A helical minibinder for a bacterial tetratricopeptide repeat protein

A tyrosine stands out at the binding site of this bacterial tetratricopeptide repeat protein, offering both a ring to pack against and a hydroxyl for hydrogen bonding. Around it lie hydrophobic side chains, several lysines and arginines, and a proline-rich loop. All structures and outcomes described here are computed predictions, and none comes from an assay.

The target sequence is: MAGTNIEELVARGIRAANSGKTSLALECFEEAVERRNTPANWSYLAFCLAKERRQFDRAIQLCQEAIRKDPQNAVHYLNLGRVHLLAGRTKDAIHVFRQGLLYEANAHIEAELRKIGLRKPPVVGFLRRDHPINKYLGIFMKKLRLR

The starting binder, 65 residues long, is: MENRKEYTEREKEEARWLIDVLEFLHDEFTFEYNNSDDPEERKELLRDLLQIEKFIRELRAIVAQ

Structure prediction before any mutation:
Amino acid sequence: MAGTNIEELVARGIRAANSGKTSLALECFEEAVERRNTPANWSYLAFCLAKERRQFDRAIQLCQEAIRKDPQNAVHYLNLGRVHLLAGRTKDAIHVFRQGLLYEANAHIEAELRKIGLRKPPVVGFLRRDHPINKYLGIFMKKLRLR
Amino acid sequence: MENRKEYTEREKEEARWLIDVLEFLHDEFTFEYNNSDDPEERKELLRDLLQIEKFIRELRAIVAQ
Repeated sequence: MAGTNIEELVARGIRAANSGKTSLALECFEEAVERRNTPANWSYLAFCLAKERRQFDRAIQLCQEAIRKDPQNAVHYLNLGRVHLLAGRTKDAIHVFRQGLLYEANAHIEAELRKIGLRKPPVVGFLRRDHPINKYLGIFMKKLRLR
Repeated sequence: MENRKEYTEREKEEARWLIDVLEFLHDEFTFEYNNSDDPEERKELLRDLLQIEKFIRELRAIVAQ
């Protein structure tokens, strides 16, 4: 990728990360951080490292550092939340996603929250449709602002 | 919830997801409870917290099977 415009490299990496092509995104952001050291490049690299290499602790640290340097950029919260999801920490992911939305709208964060809220337990066959737990599922959906 | 002895791995995964949701709500309601001065609101939140804790225990029993 030498000779590629850095903005094009980063844009390609972002599109790849958001479309599930994280191996390609990892290659893009490994090069991008070498050429331009920005908080966004590091938080995207962190997500790719978590997804492709299961480096969760390192990824969390990198996202937290990006947040410290650039706390109002929702991208870091998107990437940290995705790292938490990959680690099976859905509660932490929701908190981080909501924190990011306090600073600015982000369509990818909203999509992640929608996916979490619409992950129906349609078939928790041991739960009846009128089970009291469904009250709390409705409250959960409201708190994620999916209404 | 029925206490079945033969839960599938999919059902256990769904129970784990429900636990995550309920733990999130528990955090939210605890924060609201600690910051509320309204006796009626506090009473309702406490009732919800206790019910959420009960459901989490039941779901954890399913996952542990």

The binder's first helix runs across the site, while its second meets the target around Tyr136. Residues numbered up to 65 below belong to the binder, and higher numbers to the target. Each design is made from, and compared with, the best one so far, called the reference.

Design 1. R10G/E23M leaves predicted affinity about the same, and the starting binder remains the reference. In the first helix, Arg10 only grazes the target's Val123, and glycine makes no lasting contact. Met23 brushes Lys91 as lightly as Glu23 does. Both original side chains appear to have little to lose.

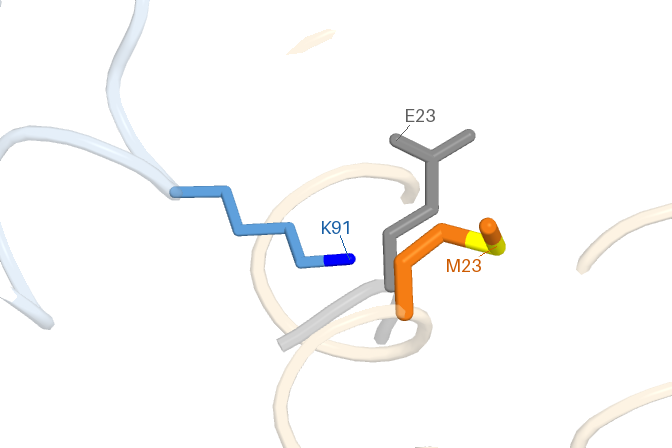
E23M beside the target's Lys91, with the old side chain in gray, the new one in orange and the target's residue in blue. In every panel, a dashed line is a polar contact in that particular model; the discussion ignores those that don't recur across predictions.

Design 2. With F24R, predicted affinity falls sharply. Phe24, in the first helix, rests against the target's Ile94, His95, Arg98, Phe140 and Lys143. The variant cannot be placed reliably, so its contacts are unknown. A plausible reason for the loss is that arginine gives up aromatic packing and brings positive charge to an already basic patch.

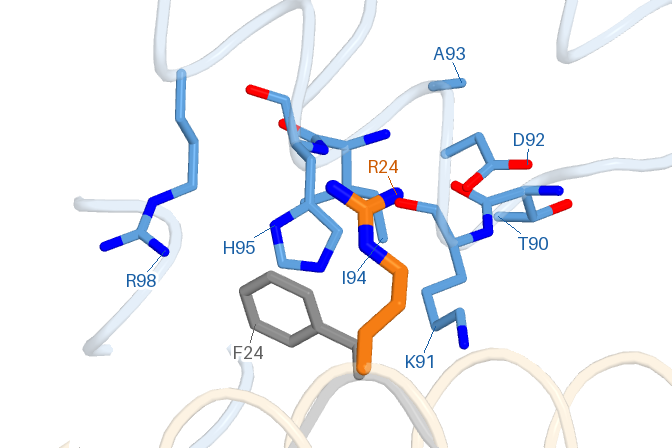
F24R, laid onto the reference pose, near the target's Lys91, Ile94, His95 and Arg98.

Design 3. F29Y/D48L/I52V lowers predicted affinity. In the second helix, Leu48 still touches the target's Tyr136 but cannot reproduce Asp48's hydrogen bond to it or the salt bridge with Lys135. Position 29 shifts from Tyr136 and Ile139 to Phe140 and Lys143, and position 52 from Tyr136 to Phe140. The binder seems to slide along the target helix, although no single swap can be blamed.

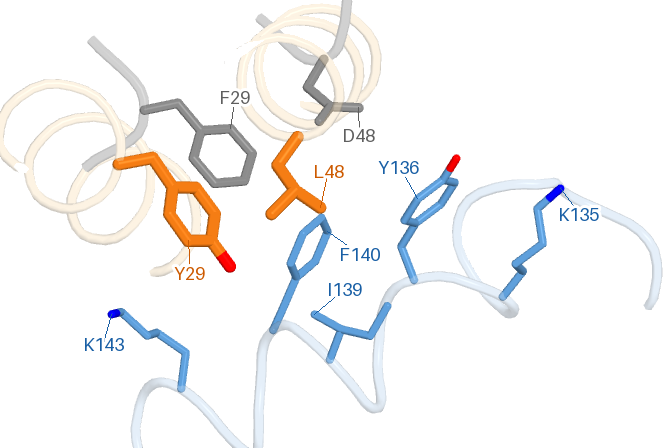
F29Y and D48L with the target's Lys135, Tyr136, Ile139, Phe140 and Lys143.

Design 4. After the swap E14Y, predicted affinity rises, and this design becomes the reference. Glu14, early in the first helix, touches only the target's Val123. Tyrosine instead lies along Arg119, Lys120, Pro121, Pro122 and Phe126. Aromatic rings pack well against proline and the carbon stems of basic side chains, which probably explains the gain. The binder's Leu18 also reaches Ile133, and Leu22 reaches Tyr136.

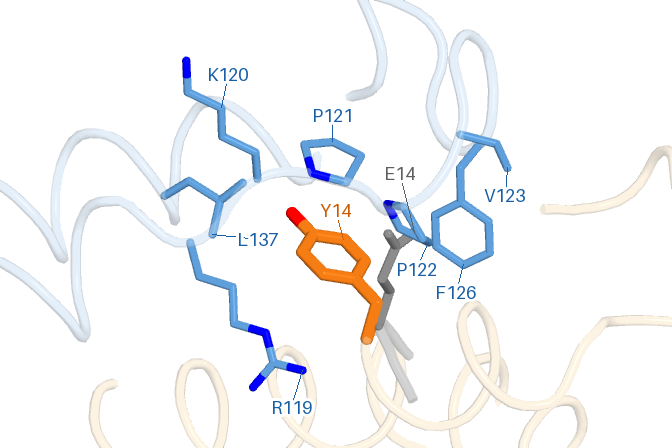
E14Y at the target loop containing Arg119, Pro121, Pro122, Val123 and Phe126.

Design 5. M1E/F24I brings a large fall in predicted affinity. At the binder's N-terminus, glutamate loses Met1's contact with the target's Leu127. Ile24 touches Lys91 and Ile94 but misses His95, Arg98, Phe140 and Lys143, all within reach of phenylalanine. A short, branched side chain seems unable to span these two target helices, though the terminal swap may share the cost.

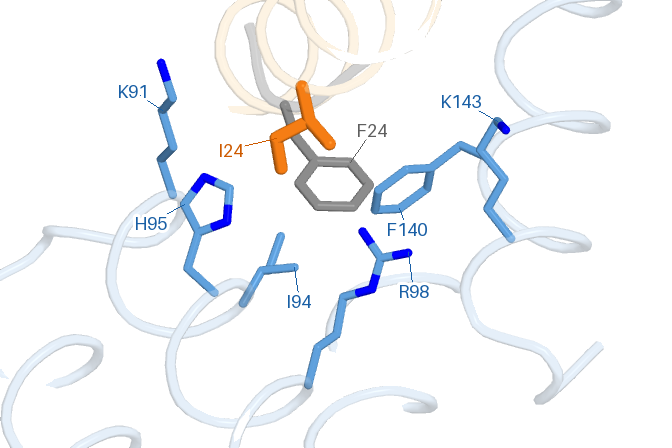
F24I among the target's Lys91, Ile94, His95, Arg98, Phe140 and Lys143.

Design 6. For Y7F/Y14E, predicted affinity falls. Position 7, in the binder's opening loop, touches the target's Phe126 with either ring. Glu14 keeps Pro121 and hydrogen-bonds to the backbone of Val123, but surrenders the rest of the tyrosine's broad contact with the loop. Since this reverses the swap of design 4, it is the likelier cause.

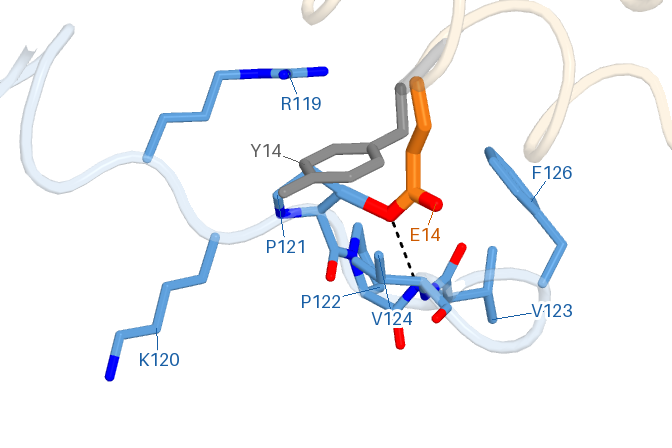
Y14E beside the target's Arg119 through Val124 and Phe126.

Design 7. E11Y makes predicted affinity fall. Glu11, in the first helix, lies against the target's Pro122, Val123 and Phe126, whereas Tyr11 loses Pro122. The binder's Tyr7 also moves from Phe126 to Val123. An extra ring here may disturb its neighbors without covering any new surface.

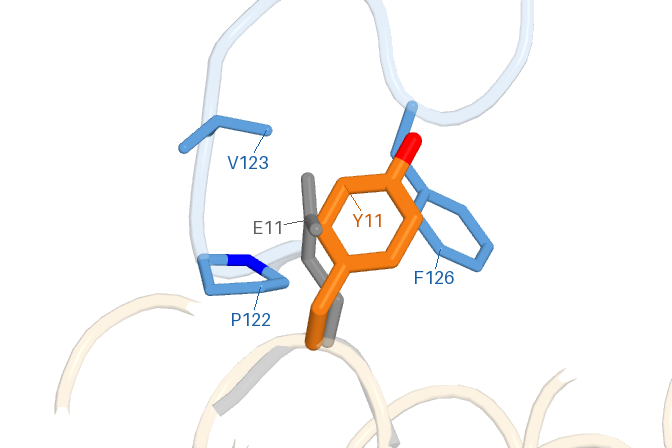
E11Y with the target's Pro122, Val123 and Phe126.

Design 8. With L25F, predicted affinity falls steeply. Leu25, in the first helix, fits among the target's Tyr136, Phe140 and Lys143, and phenylalanine retains only Phe140. Contacts change farther along the helix too, as Trp17 leaves Leu137 and picks up Thr90 and Ile116. Both side chains are hydrophobic, so the trouble is probably one of size and shape.

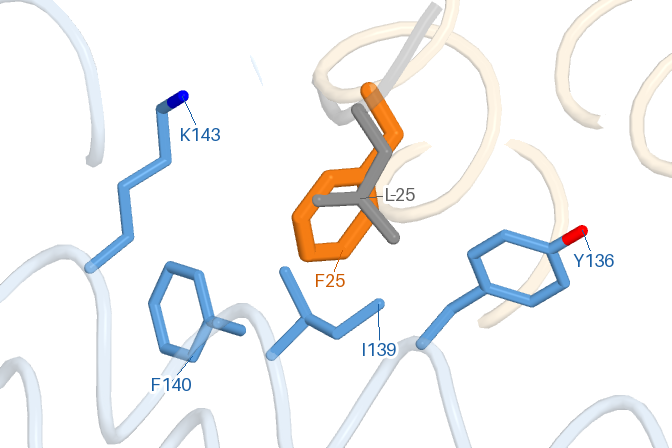
L25F beside the target's Tyr136, Ile139, Phe140 and Lys143.

Design 9. Y14E/F55H sends predicted affinity far down. Glu14 forms a salt bridge with the target's Arg119 and touches Pro122, but loses most of the tyrosine's packing. In the second helix, His55 keeps Ile133 and Tyr136 while giving up Phe55's contacts with His131 and Pro132. The fall exceeds that of design 6, suggesting that the more polar ring at 55 adds a cost.

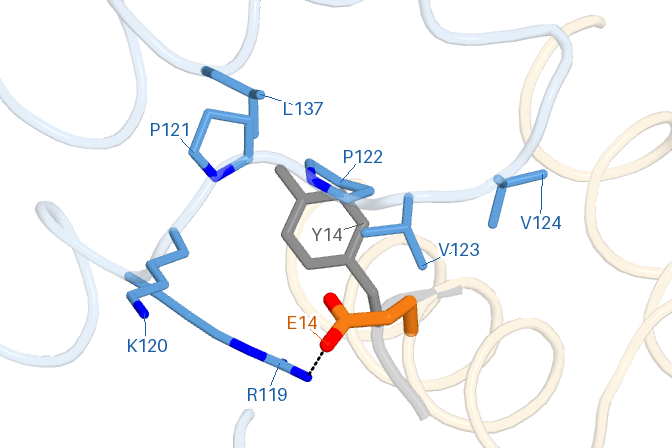
Y14E with the target's Arg119 through Val124 and Leu137.

Design 10. W17Y/F24Y raises predicted affinity, and both swaps join Tyr14 in the new reference. Trp17 lies against the target's Arg119 and Leu137, while Tyr17 keeps Arg119, touches Ile116 and hydrogen-bonds to its backbone. Tyr24 loses Lys143 but preserves packing with Ile94, His95 and Phe140, adding a hydrogen bond to Arg98. Each tyrosine combines ring contact with a polar bond, and either or both may account for the rise.

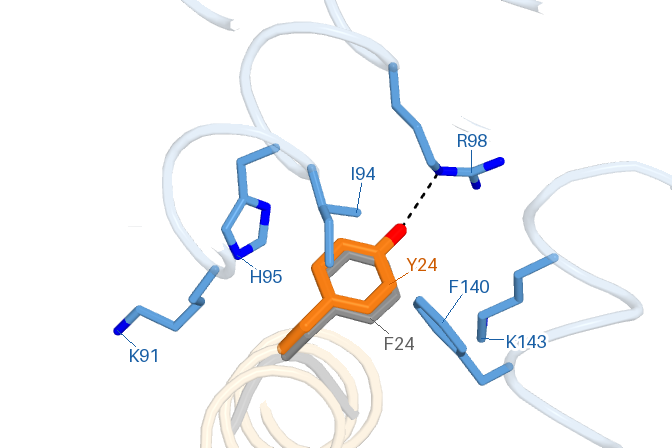
F24Y among the target's Ile94, His95, Arg98, Phe140 and Lys143.

Design 11. Under L18D/E28Q/F55M, predicted affinity falls heavily. No trustworthy pose emerges, so only the old contacts offer clues. Aspartate puts a charge where Leu18 meets the target's Leu137, and glutamine removes the charge that pairs Glu28 with Lys143. Methionine replaces the ring lying against His131, Pro132, Ile133 and Tyr136. Their separate effects cannot be told apart.

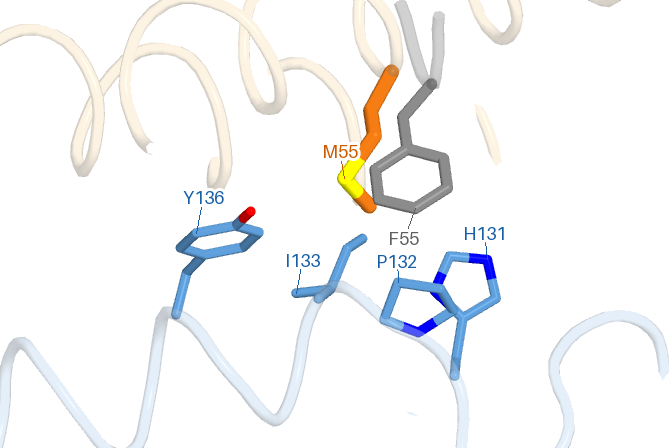
F55M near the target's His131, Pro132, Ile133 and Tyr136.

Design 12. E13F/D20R causes a sharp fall in predicted affinity, and the binder's placement becomes uncertain. In the reference, Glu13 just reaches the target's Arg119 and Asp20 rests on Thr90. The swaps remove two acids from the first helix and introduce a positive charge near Lys91, which may suit this basic surface poorly.

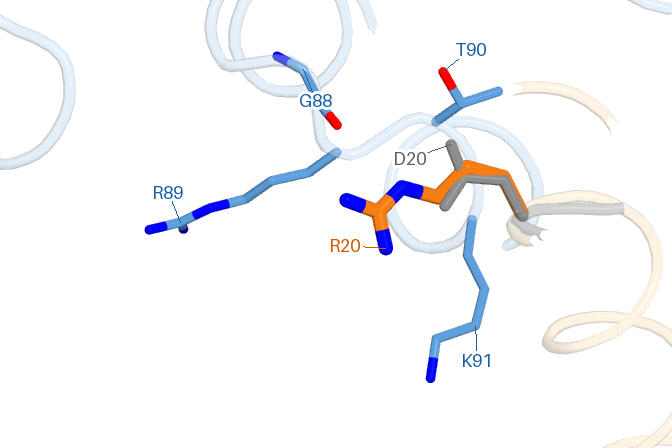
D20R, overlaid on the reference pose, beside the target's Gly88, Arg89, Thr90 and Lys91.

Design 13. With M1I/E28W/D48F, predicted affinity falls far below that of the reference. The new contacts cannot be modelled with confidence. Bulky rings replace the acids that pair with the target's Lys143 and Lys135, and Phe48 cannot supply Asp48's hydrogen bond to Tyr136. These losses are a plausible cause, but Met1, which contacts Leu127 and His131, changes as well.

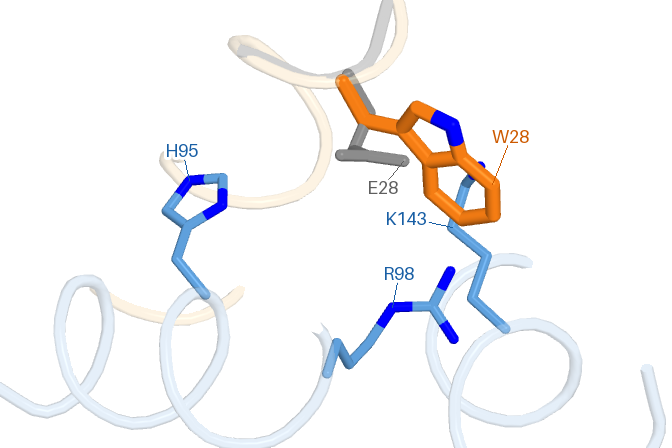
E28W, laid onto the reference pose, with the target's His95, Arg98 and Lys143.

Design 14. R10E/E11D holds predicted affinity roughly level, so neither swap is kept. Position 10 touches the target's Pro122 with either charge. The shorter Asp11 loses Pro122 but retains Phe126, which also gains contacts from the binder's Ala15, Leu18 and Leu59. The gains and losses may cancel.

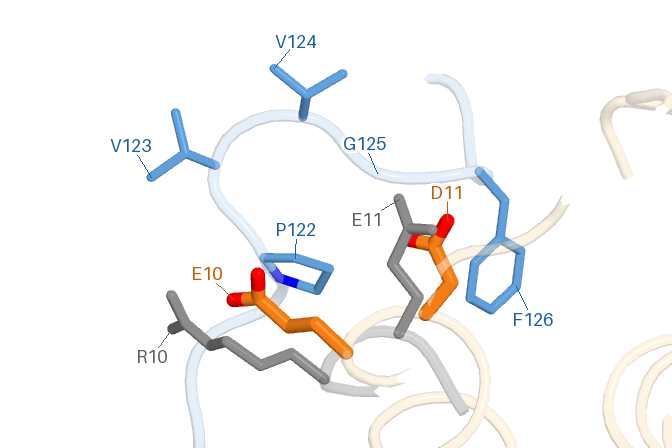
R10E and E11D along the target loop from Pro122 to Phe126.

Design 15. Following N3P, predicted affinity falls. Neither asparagine nor proline at this position in the opening loop makes a persistent contact with the target, so the contacts do not explain the result. Proline might restrict the shapes the loop can take.

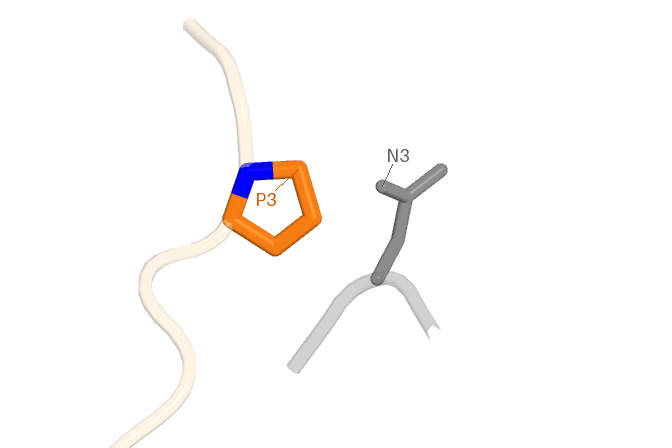
N3P, with the old binder laid onto the new pose and no target residue near enough to draw.

Design 16. With M1W/E13D/F55V, predicted affinity rises, and all three swaps enter the reference. Where Met1 contacts the target's Leu127 and His131, Trp1 covers Phe126, Leu127, His131 and Ile133, and its backbone hydrogen-bonds to that of Phe126. Asp13 turns a glancing contact with Arg119 into a salt bridge. Val55 keeps His131 and Ile133 but releases Pro132 and Tyr136. Elsewhere, Tyr14 gains Leu127, Leu18 regains Ile133 and Gln51 reaches Pro132. The smaller valine may make room for tryptophan, but the credit belongs to the combination.

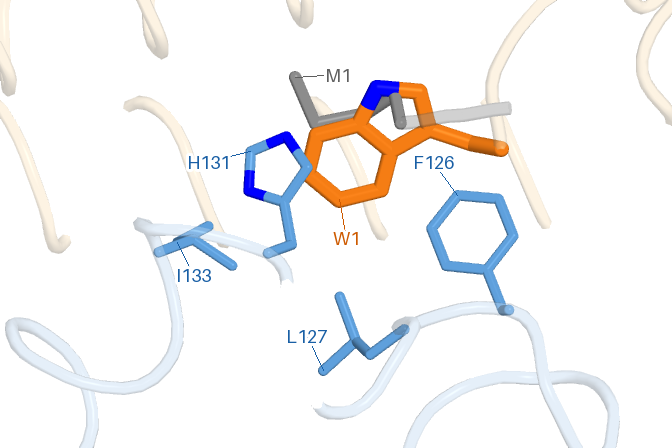
M1W with the target's Phe126, Leu127, His131 and Ile133.

Design 17. R10A leaves predicted affinity essentially unchanged and is not carried forward. Alanine touches the target's Pro122, as arginine does. Together with the glycine and glutamate tried earlier, this suggests that the side chain at 10 matters little.

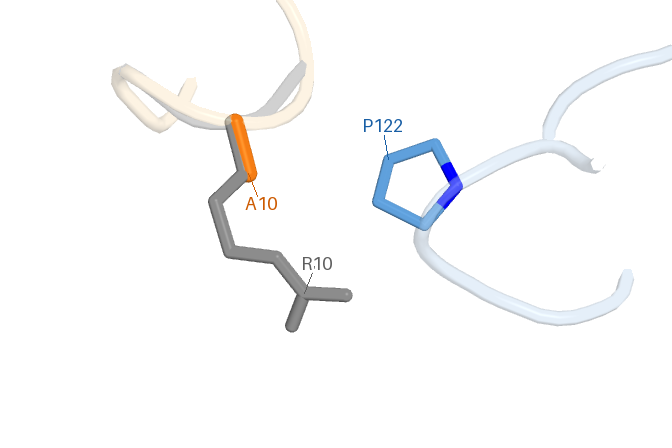
R10A beside the target's Pro122.

The best binder overall is design 16, which carries M1W/E13D/E14Y/W17Y/F24Y/F55V. Its predicted affinity is far above that of the start, and its interface is modelled with confidence.

Its sequence is: WENRKEYTEREKDYARYLIDVLEYLHDEFTFEYNNSDDPEERKELLRDLLQIEKVIRELRAIVAQ

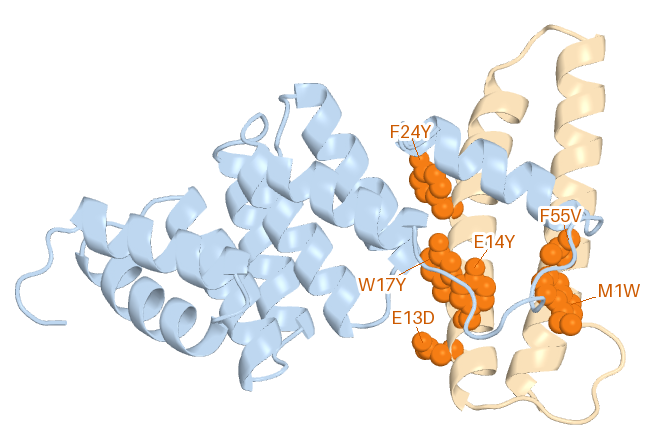
The whole final complex, with the target in pale blue, the binder in pale orange and the side chains that differ from the start as orange spheres.

For this target, the predictions favor a first helix with aromatic rings at particular places. The clearest case is Tyr14, against the target's proline-rich loop. Tyr17 and Tyr24, favored as a pair, combine packing with hydrogen bonds to the Ile116 backbone and Arg98. Alongside them, Leu18, Val21, Leu22 and Leu25 cover the hydrophobic face formed by the target's Ile133, Tyr136, Leu137 and Phe140. Trp1 and Val55, favored together with Asp13, extend that coverage around His131.

Around this core, the predictions favor acids facing the target's basic residues: Asp13 with Arg119, Asp27 with Lys91, Glu28 with Arg98 and Lys143, Glu32 with Lys143, and Asp48 with Lys135 as well as the Tyr136 hydroxyl. Support for these comes from modelled contacts and combined swaps, since none is changed alone. Position 10 is tolerant. The swaps to avoid are arginine at 24, phenylalanine at 25, glutamate at 14, tyrosine at 11 and proline at 3. With less certainty about the individual cause, the predictions also discourage isoleucine at 24, a charge at 18, histidine at 55 and removal of the acids at 20, 28 and 48.